Client: My target is a winged helix-turn-helix transcriptional regulator from a Chloroflexota bacterium: MPKHSDSGGHHHLRSRDLQLPNDQELLNVIRIFQALSDLTRAKVIFALTQGERSVNEIAAIVGASPSSVSHHLRRLRDAGLVEYHRHGNQIFYSIEDVHIAAILEEAQHHTEHTQFSAVHRAKRK

My starting design is an 87-residue minibinder: MERLEVVARMAEEFIELLREDGDDSREARFIERVARKAAEERSPRSGLLILRFLVRQVERYLERSGPPHAPEWAEALRRSKEFLEEQ

Predicted complex (target, then binder):
């Protein structure tokens, strides 16, 4: 039996709708945010926003075990956010896309300003 | 566009300063990578975003302990910060 198909014609659209990213572009944005939605994983990627680091260096910065950091790095690499390369006999991780590092730095900078305003509001009851 | 050409020129200046220093540290290589990305940007908005990030990384790099930095670093940094404030 054919599907019912009478929708769409009743909705009055304006002549120019908002320009949305296509679905694939939006899913890629969602993947970035999903990769950042874990506190430890966020700490891992922030440790990389200022340069490349080994797993042990990241673990020391983040305060997590090397095995936990390696797990998070695998998740971030699968999301296309970090890469690694060999330098001597060590493996170093870095931000794969500098745009992501720049966005995270801007967000951090913005929250420092907002955090100052929020502290003043929190003292007011 | 004119803004994008300014971004690229400023980024290339930092690359030249890094090359002249000959610093092979991981920190210097990261700044060069950011600067090259800023110079490659094809969108003024993205170029300005990366340049702003670059300027912060240069500030941190120059604040690290070490020999006094050449005046060219401070001048390039000042020009980039002034440009960004006008945007």
């Amino acid at each position: 039996m054919p599907k019912h198909s009478d929708s769409g014609g009743h909705h009055h659209l304006r002549s120019r709708d908002l320009q949305l990213p296509n679905d694939q572009e939006l899913l890629n944005v969602i993947r970035i945010f999903q990769a950042l939605s874990d506190l430890t994983r966020a700490k891992v990627i922030f440790a990389l926003t200022q340069g490349e680091r080994s797993v042990n260096e990241i673990a020391a910065i983040v305060g997590a075990s090397p095995s936990s950091v390696s797990h998070h790095l695998r998740r971030l690499r699968d999301a296309g956010l970090v890469e690694y390369h060999r330098h001597g006999n060590q493996i170093f991780y870095s931000i794969e896309d500098v745009h992501i590092a720049a966005i995270l730095e801007e967000a951090q900078h913005h929250t420092e300003h907002t955090q100052f305003s929020a502290v003043h509001r929190a003292k007011r009851k | 566009m004119e803004r994008l050409e300014v971004v690229a020129r400023m980024a290339e200046e930092f690359i030249e300063l890094l090359r002249e220093d000959g610093d092979d540290s991981r920190e210097a290589r990261f700044i060069e990578r950011v600067a090259r990305k800023a110079a490659e940007e094809r969108s003024p908005r993205s170029g300005l975003l990366i340049l702003r990030f670059l300027v912060r990384q240069v500030e941190r790099y120059l604040e690290r302990s070490g020999p006094p930095h050449a005046p060219e670093w401070a001048e390039a940094l000042r020009r980039s910060k002034e440009f960004l404030e006008e945007q």

How does it sit?

Consultant: All structures and outcomes here are computed predictions, plausible but unmeasured. The binder's helices 2 and 3 meet around target Val98 and His99. Helix 2 also reaches the target's Thr49 to Glu52 stretch, while helix 3 follows the target helix out to His109.

Client: What does I50L do in helix 3?

Consultant: It ranks better and is kept. Leucine lies against target Val98 and His99 just as isoleucine did, so its different branching may simply fit there more comfortably.

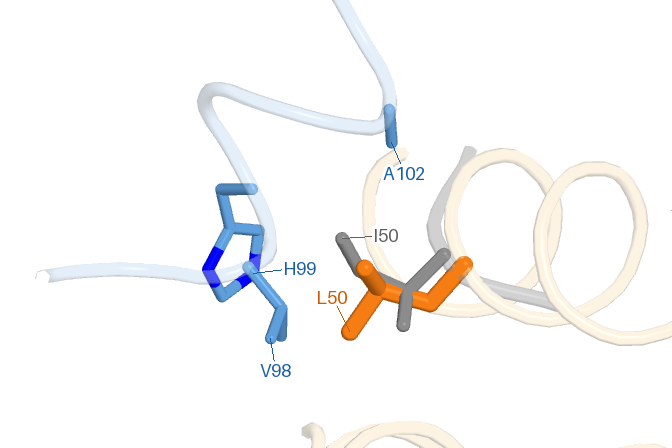
I50L beside target Val98, His99 and Ala102, with the old side chain gray, the new one orange and target residues blue. Only one of the repeated predictions is pictured each time, with dashes for its possible hydrogen bonds; the discussion ignores those that don't recur across predictions.

Client: And adding F30Q in helix 2 with R60L in helix 3?

Consultant: That mutant comes out behind in the prediction. Gln30 hydrogen-bonds to the backbone of target Thr49 but loses the ring's contact with Val98. Leu60 gives up target Gln50 and a salt bridge to Glu105. Either mutation could be responsible.

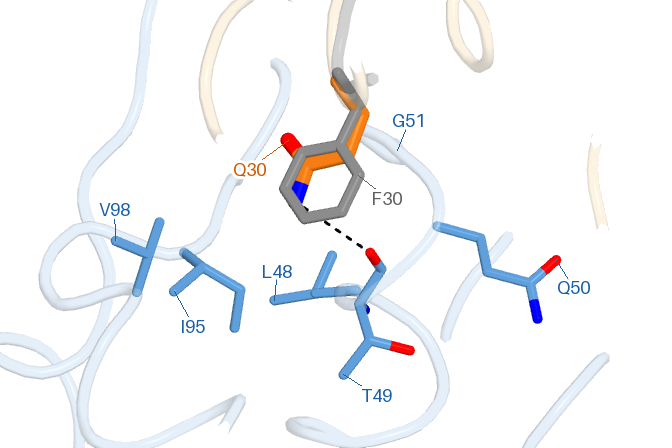
F30Q with target Thr49, Gln50, Gly51 and Val98.

Client: What about S43E in a loop and F53Y in helix 3?

Consultant: The pair is predicted to improve binding, and both carry forward. Tyr53 retains the ring's contacts with target Ala101, Ala102 and Glu105, adds Thr49 and Val98, and hydrogen-bonds to the Thr49 backbone. Glu43 has no stable partner, making the new hydroxyl the likelier explanation.

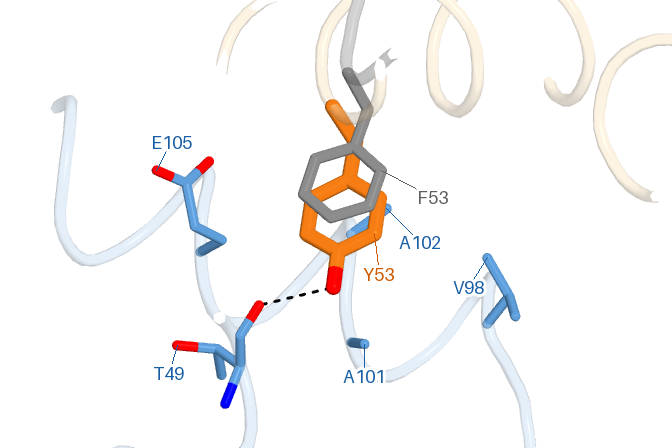
F53Y among target Thr49, Val98, Ala101, Ala102 and Glu105.

Client: How does the loop mutation E41L fare?

Consultant: It ranks far worse than the best design so far. Leucine still touches target His99 but cannot replace glutamate's hydrogen bond, suggesting that this histidine needs a polar partner.

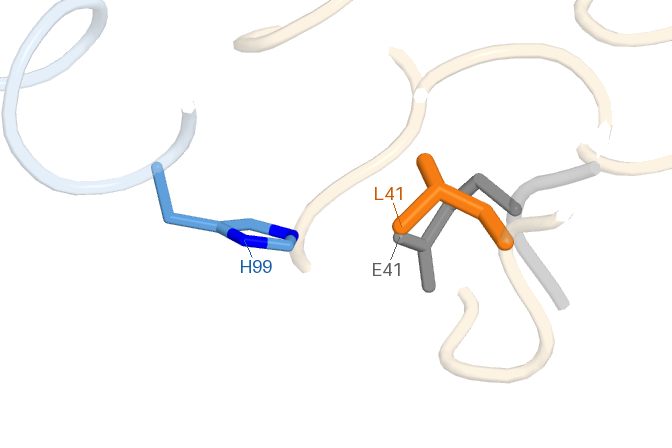
E41L next to target His99.

Client: Suppose helix 3 takes R52Q and Y53F?

Consultant: That is computed to be unfavorable. Gln52 hydrogen-bonds to target Glu106, which arginine only grazed, but Phe53 loses target Val98 and the bond to the Thr49 backbone. This fits a useful tyrosine hydroxyl, without isolating it.

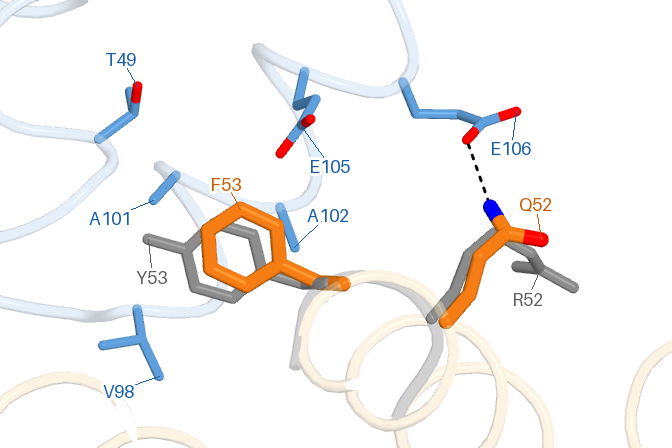
Y53F and R52Q with target Thr49, Val98, Glu105 and Glu106.

Client: What of R33K in helix 2 with E85N in helix 4?

Consultant: They rank about level with the best design so far and are not adopted. Lys33 forms a salt bridge with target Glu83, which arginine only brushed in that design. Binder position 85 has no lasting target contact either way.

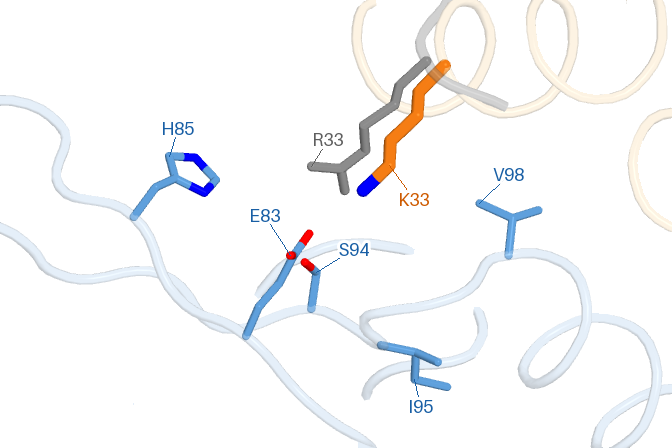
R33K near target Glu83, His85 and Ser94.

Client: And F30S by itself?

Consultant: It is predicted to impair binding. Phenylalanine rests against target Gln50 and Gly51, whereas serine hardly reaches them. Covering this surface probably takes a large side chain.

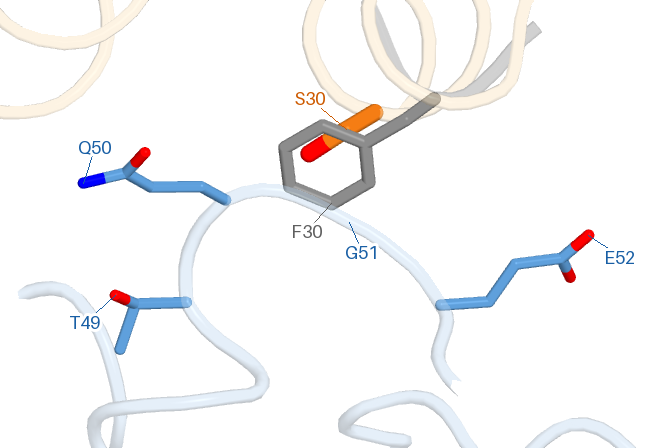
F30S beside target Gln50 and Gly51.

Client: What happens with Y53A?

Consultant: It comes out far behind in the prediction. The mutant cannot be placed reliably on the target, so its contacts are unknown. Tyr53 linked target Thr49 to the helix bearing Ala101 and Glu105, and a methyl group presumably cannot fill that space.

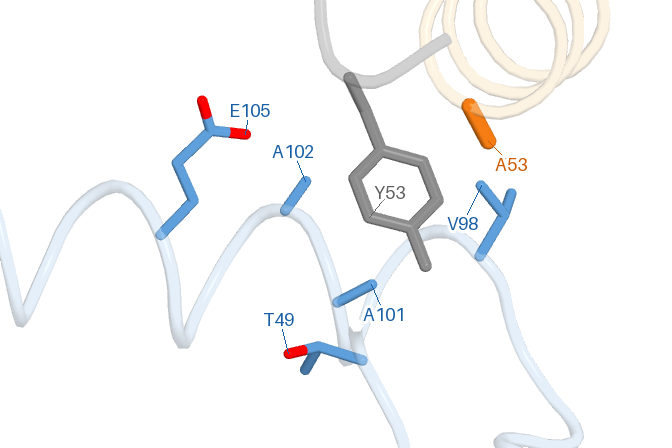
Y53A with target Thr49, Ala101, Ala102 and Glu105.

Client: Does R33T change anything?

Consultant: It is predicted to be harmless, but no gain, so arginine stays. Threonine loses the marginal contacts with target Glu83 and Ser94, while binder Arg64 picks up a hydrogen bond to target Gln50. Position 33 seems fairly tolerant.

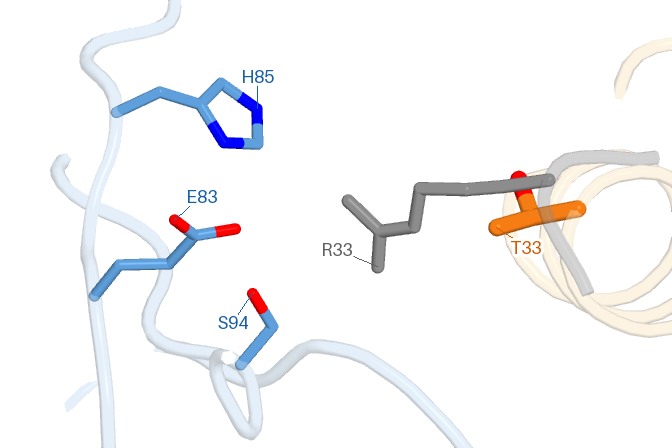
R33T near target Glu83, His85 and Ser94.

Client: How about K37S, further along helix 2?

Consultant: The ranking is essentially unchanged, and the mutation is left out. Lysine leans on target Val98 and serine only skims it. Either that contact matters little, or new polar contacts from binder Arg33 compensate.

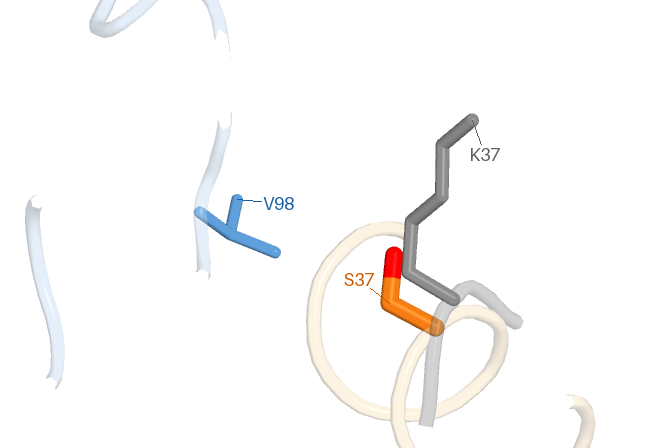
K37S beside target Val98.

Client: What do E27R and F30W do in that helix?

Consultant: Together they come out ahead in the prediction and join the best design so far. Position 30 keeps target Gly51 and trades Gln50 for Val98, plausibly because the larger ring spans the gap. Arg27 just reaches target Gln50, where glutamate had no steady contact. Binder Arg29 and Arg33 also gain salt bridges to target Glu52 and Glu83, so the credit cannot be assigned.

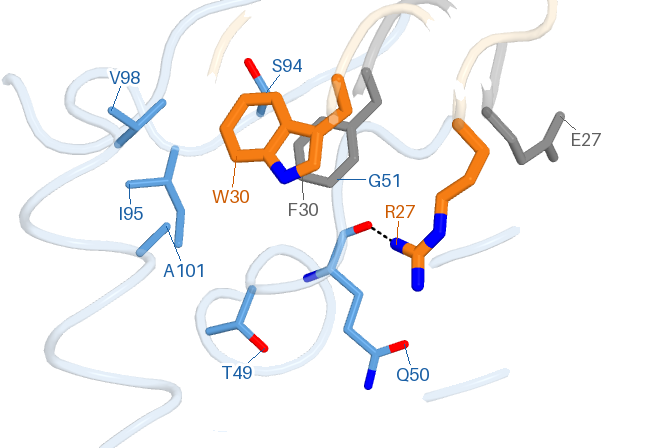
F30W and E27R with target Gln50, Gly51 and Val98.

Client: And R27N combined with L50M?

Consultant: This mutant ranks far worse. Asn27 loses only a faint contact with target Gln50, and Met50 meets target Val98 and His99 as leucine did. The contacts do not explain so large a drop.

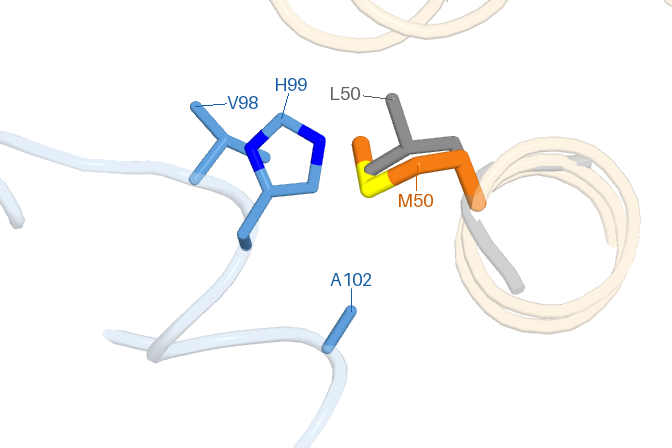
L50M beside target Val98, His99 and Ala102.

Client: What about R26S and R33E, both in helix 2?

Consultant: They are predicted to be harmful. Ser26 still touches target Glu52, but loses arginine's hydrogen bond to that backbone, its contact with Phe92 and its salt bridge to Glu57. Glu33 loses the links to target Glu83 and the Glu96 backbone. Removing positive charge probably suits this acidic surface poorly.

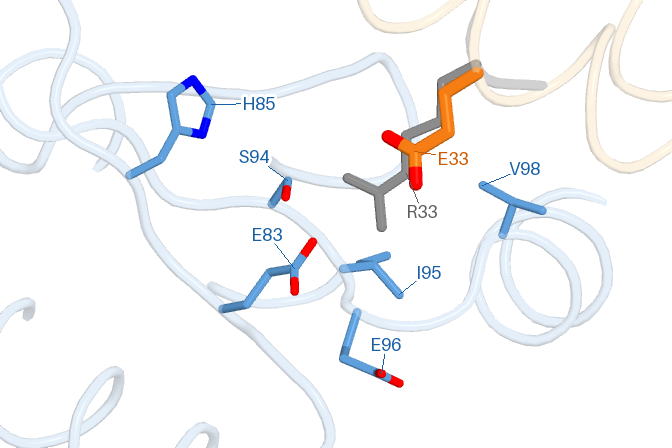
R33E with target Glu83, Glu96 and Val98.

Client: How do V34I and K37A fare on the same helix?

Consultant: They are computed to be favorable, and both are kept. Each new side chain has less contact with target Val98 than the old one, which does not explain the gain. It may be indirect: binder Leu49 and Arg56 gain contacts with target Glu106 and Glu105, respectively, and binder Arg52 forms a salt bridge with that same Glu106.

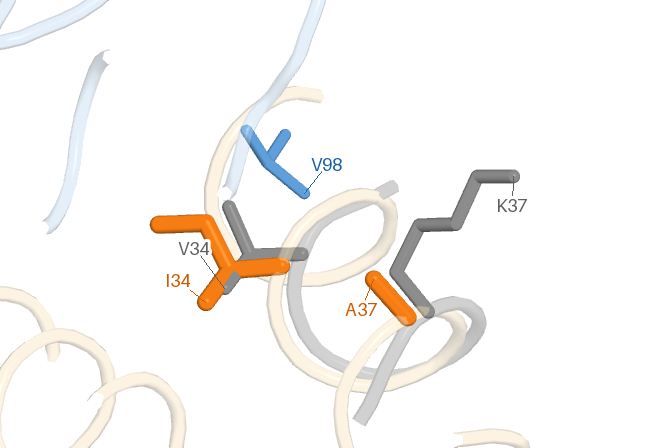
K37A and V34I around target Val98.

Client: What follows from E41N with R52M?

Consultant: The mutant ranks worse. The shorter Asn41 loses the hydrogen bond to target His99, and uncharged Met52 loses the salt bridge to target Glu106. Either loss could account for it.

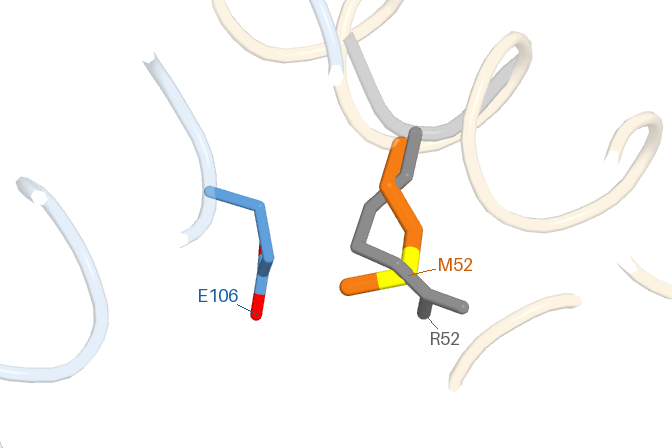
R52M next to target Glu106.

Client: And R60T alone?

Consultant: It is computed to be neutral, and Arg60 remains. Threonine gives up both packing and a hydrogen bond with target Gln50, so that contact appears dispensable.

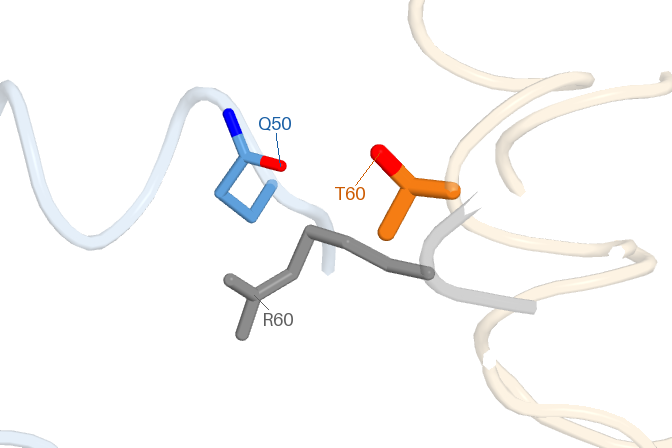
R60T next to target Gln50.

Client: What about L50T with E85D?

Consultant: The prediction puts them behind. Thr50 hydrogen-bonds to target His99 but lacks leucine's nonpolar contact with it and with Val98. Binder position 85 still has no target partner, so the smaller, more polar threonine is the likelier cause.

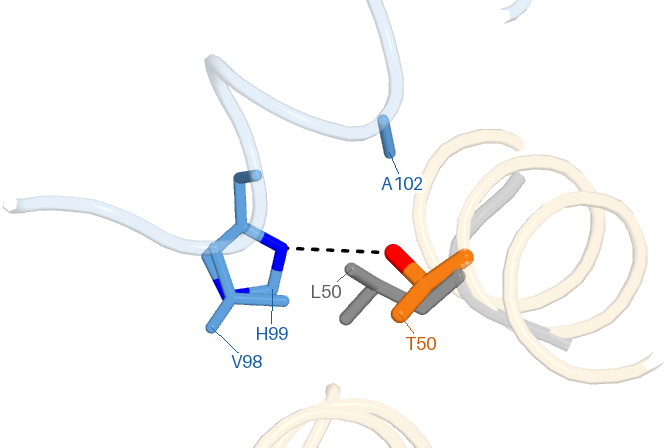
L50T beside target Val98, His99 and Ala102.

Client: And E41Y together with L49V in helix 3?

Consultant: They are predicted to impair binding greatly. Tyr41 lies against target His99 without glutamate's hydrogen bond. Leu49 reached target Ala102, Ile103 and Glu106, while the shorter valine keeps only Ala102. The first change echoes E41L, though both may contribute.

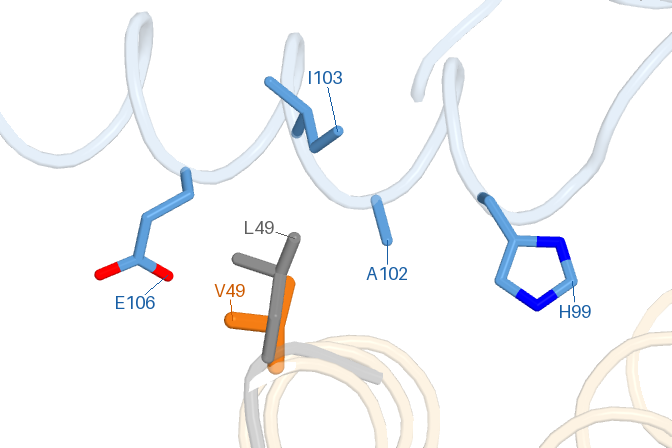
L49V with target His99, Ala102, Ile103 and Glu106.

Client: Which design is best overall?

Consultant: The one carrying E27R, F30W, V34I, K37A, S43E, I50L and F53Y. It ranks far better than the start, and its interface is predicted with confidence. Its sequence is: MERLEVVARMAEEFIELLREDGDDSRRARWIERIARAAAEEREPRSGLLLLRYLVRQVERYLERSGPPHAPEWAEALRRSKEFLEEQ

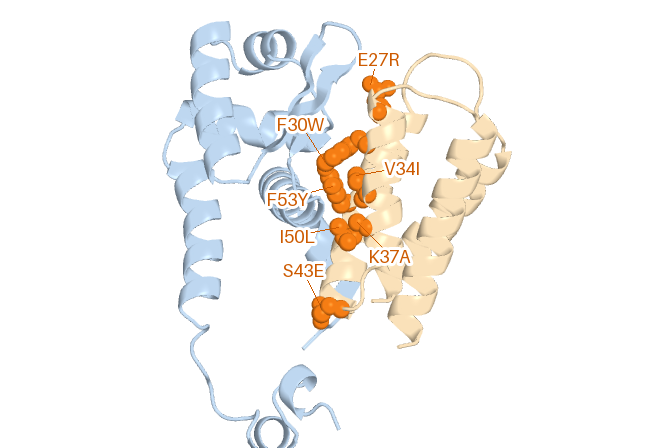
The final complex, with the target pale blue, the binder pale orange and side chains that differ from the start as orange spheres.

Client: So what does this target want from a binder?

Consultant: The predictions favor a nonpolar center around target Val98, His99 and Ala102. The binder supplies it with leucines at 49 and 50, a large aromatic at 30, and Tyr53, whose hydroxyl can reach the backbone of target Thr49. Around that center, they favor Glu41 as a hydrogen-bond partner for target His99, and arginines such as Arg26 and Arg52 facing target glutamates, although the support for those arginines and the leucine at 49 comes from paired mutations.

Binder positions 33, 37 and 60 tolerate some smaller side chains. The predictions argue against shrinking the aromatics at 30 and 53 or replacing Glu41 and, less directly, against methionine or threonine at 50, valine at 49, and negative charge facing target Glu83.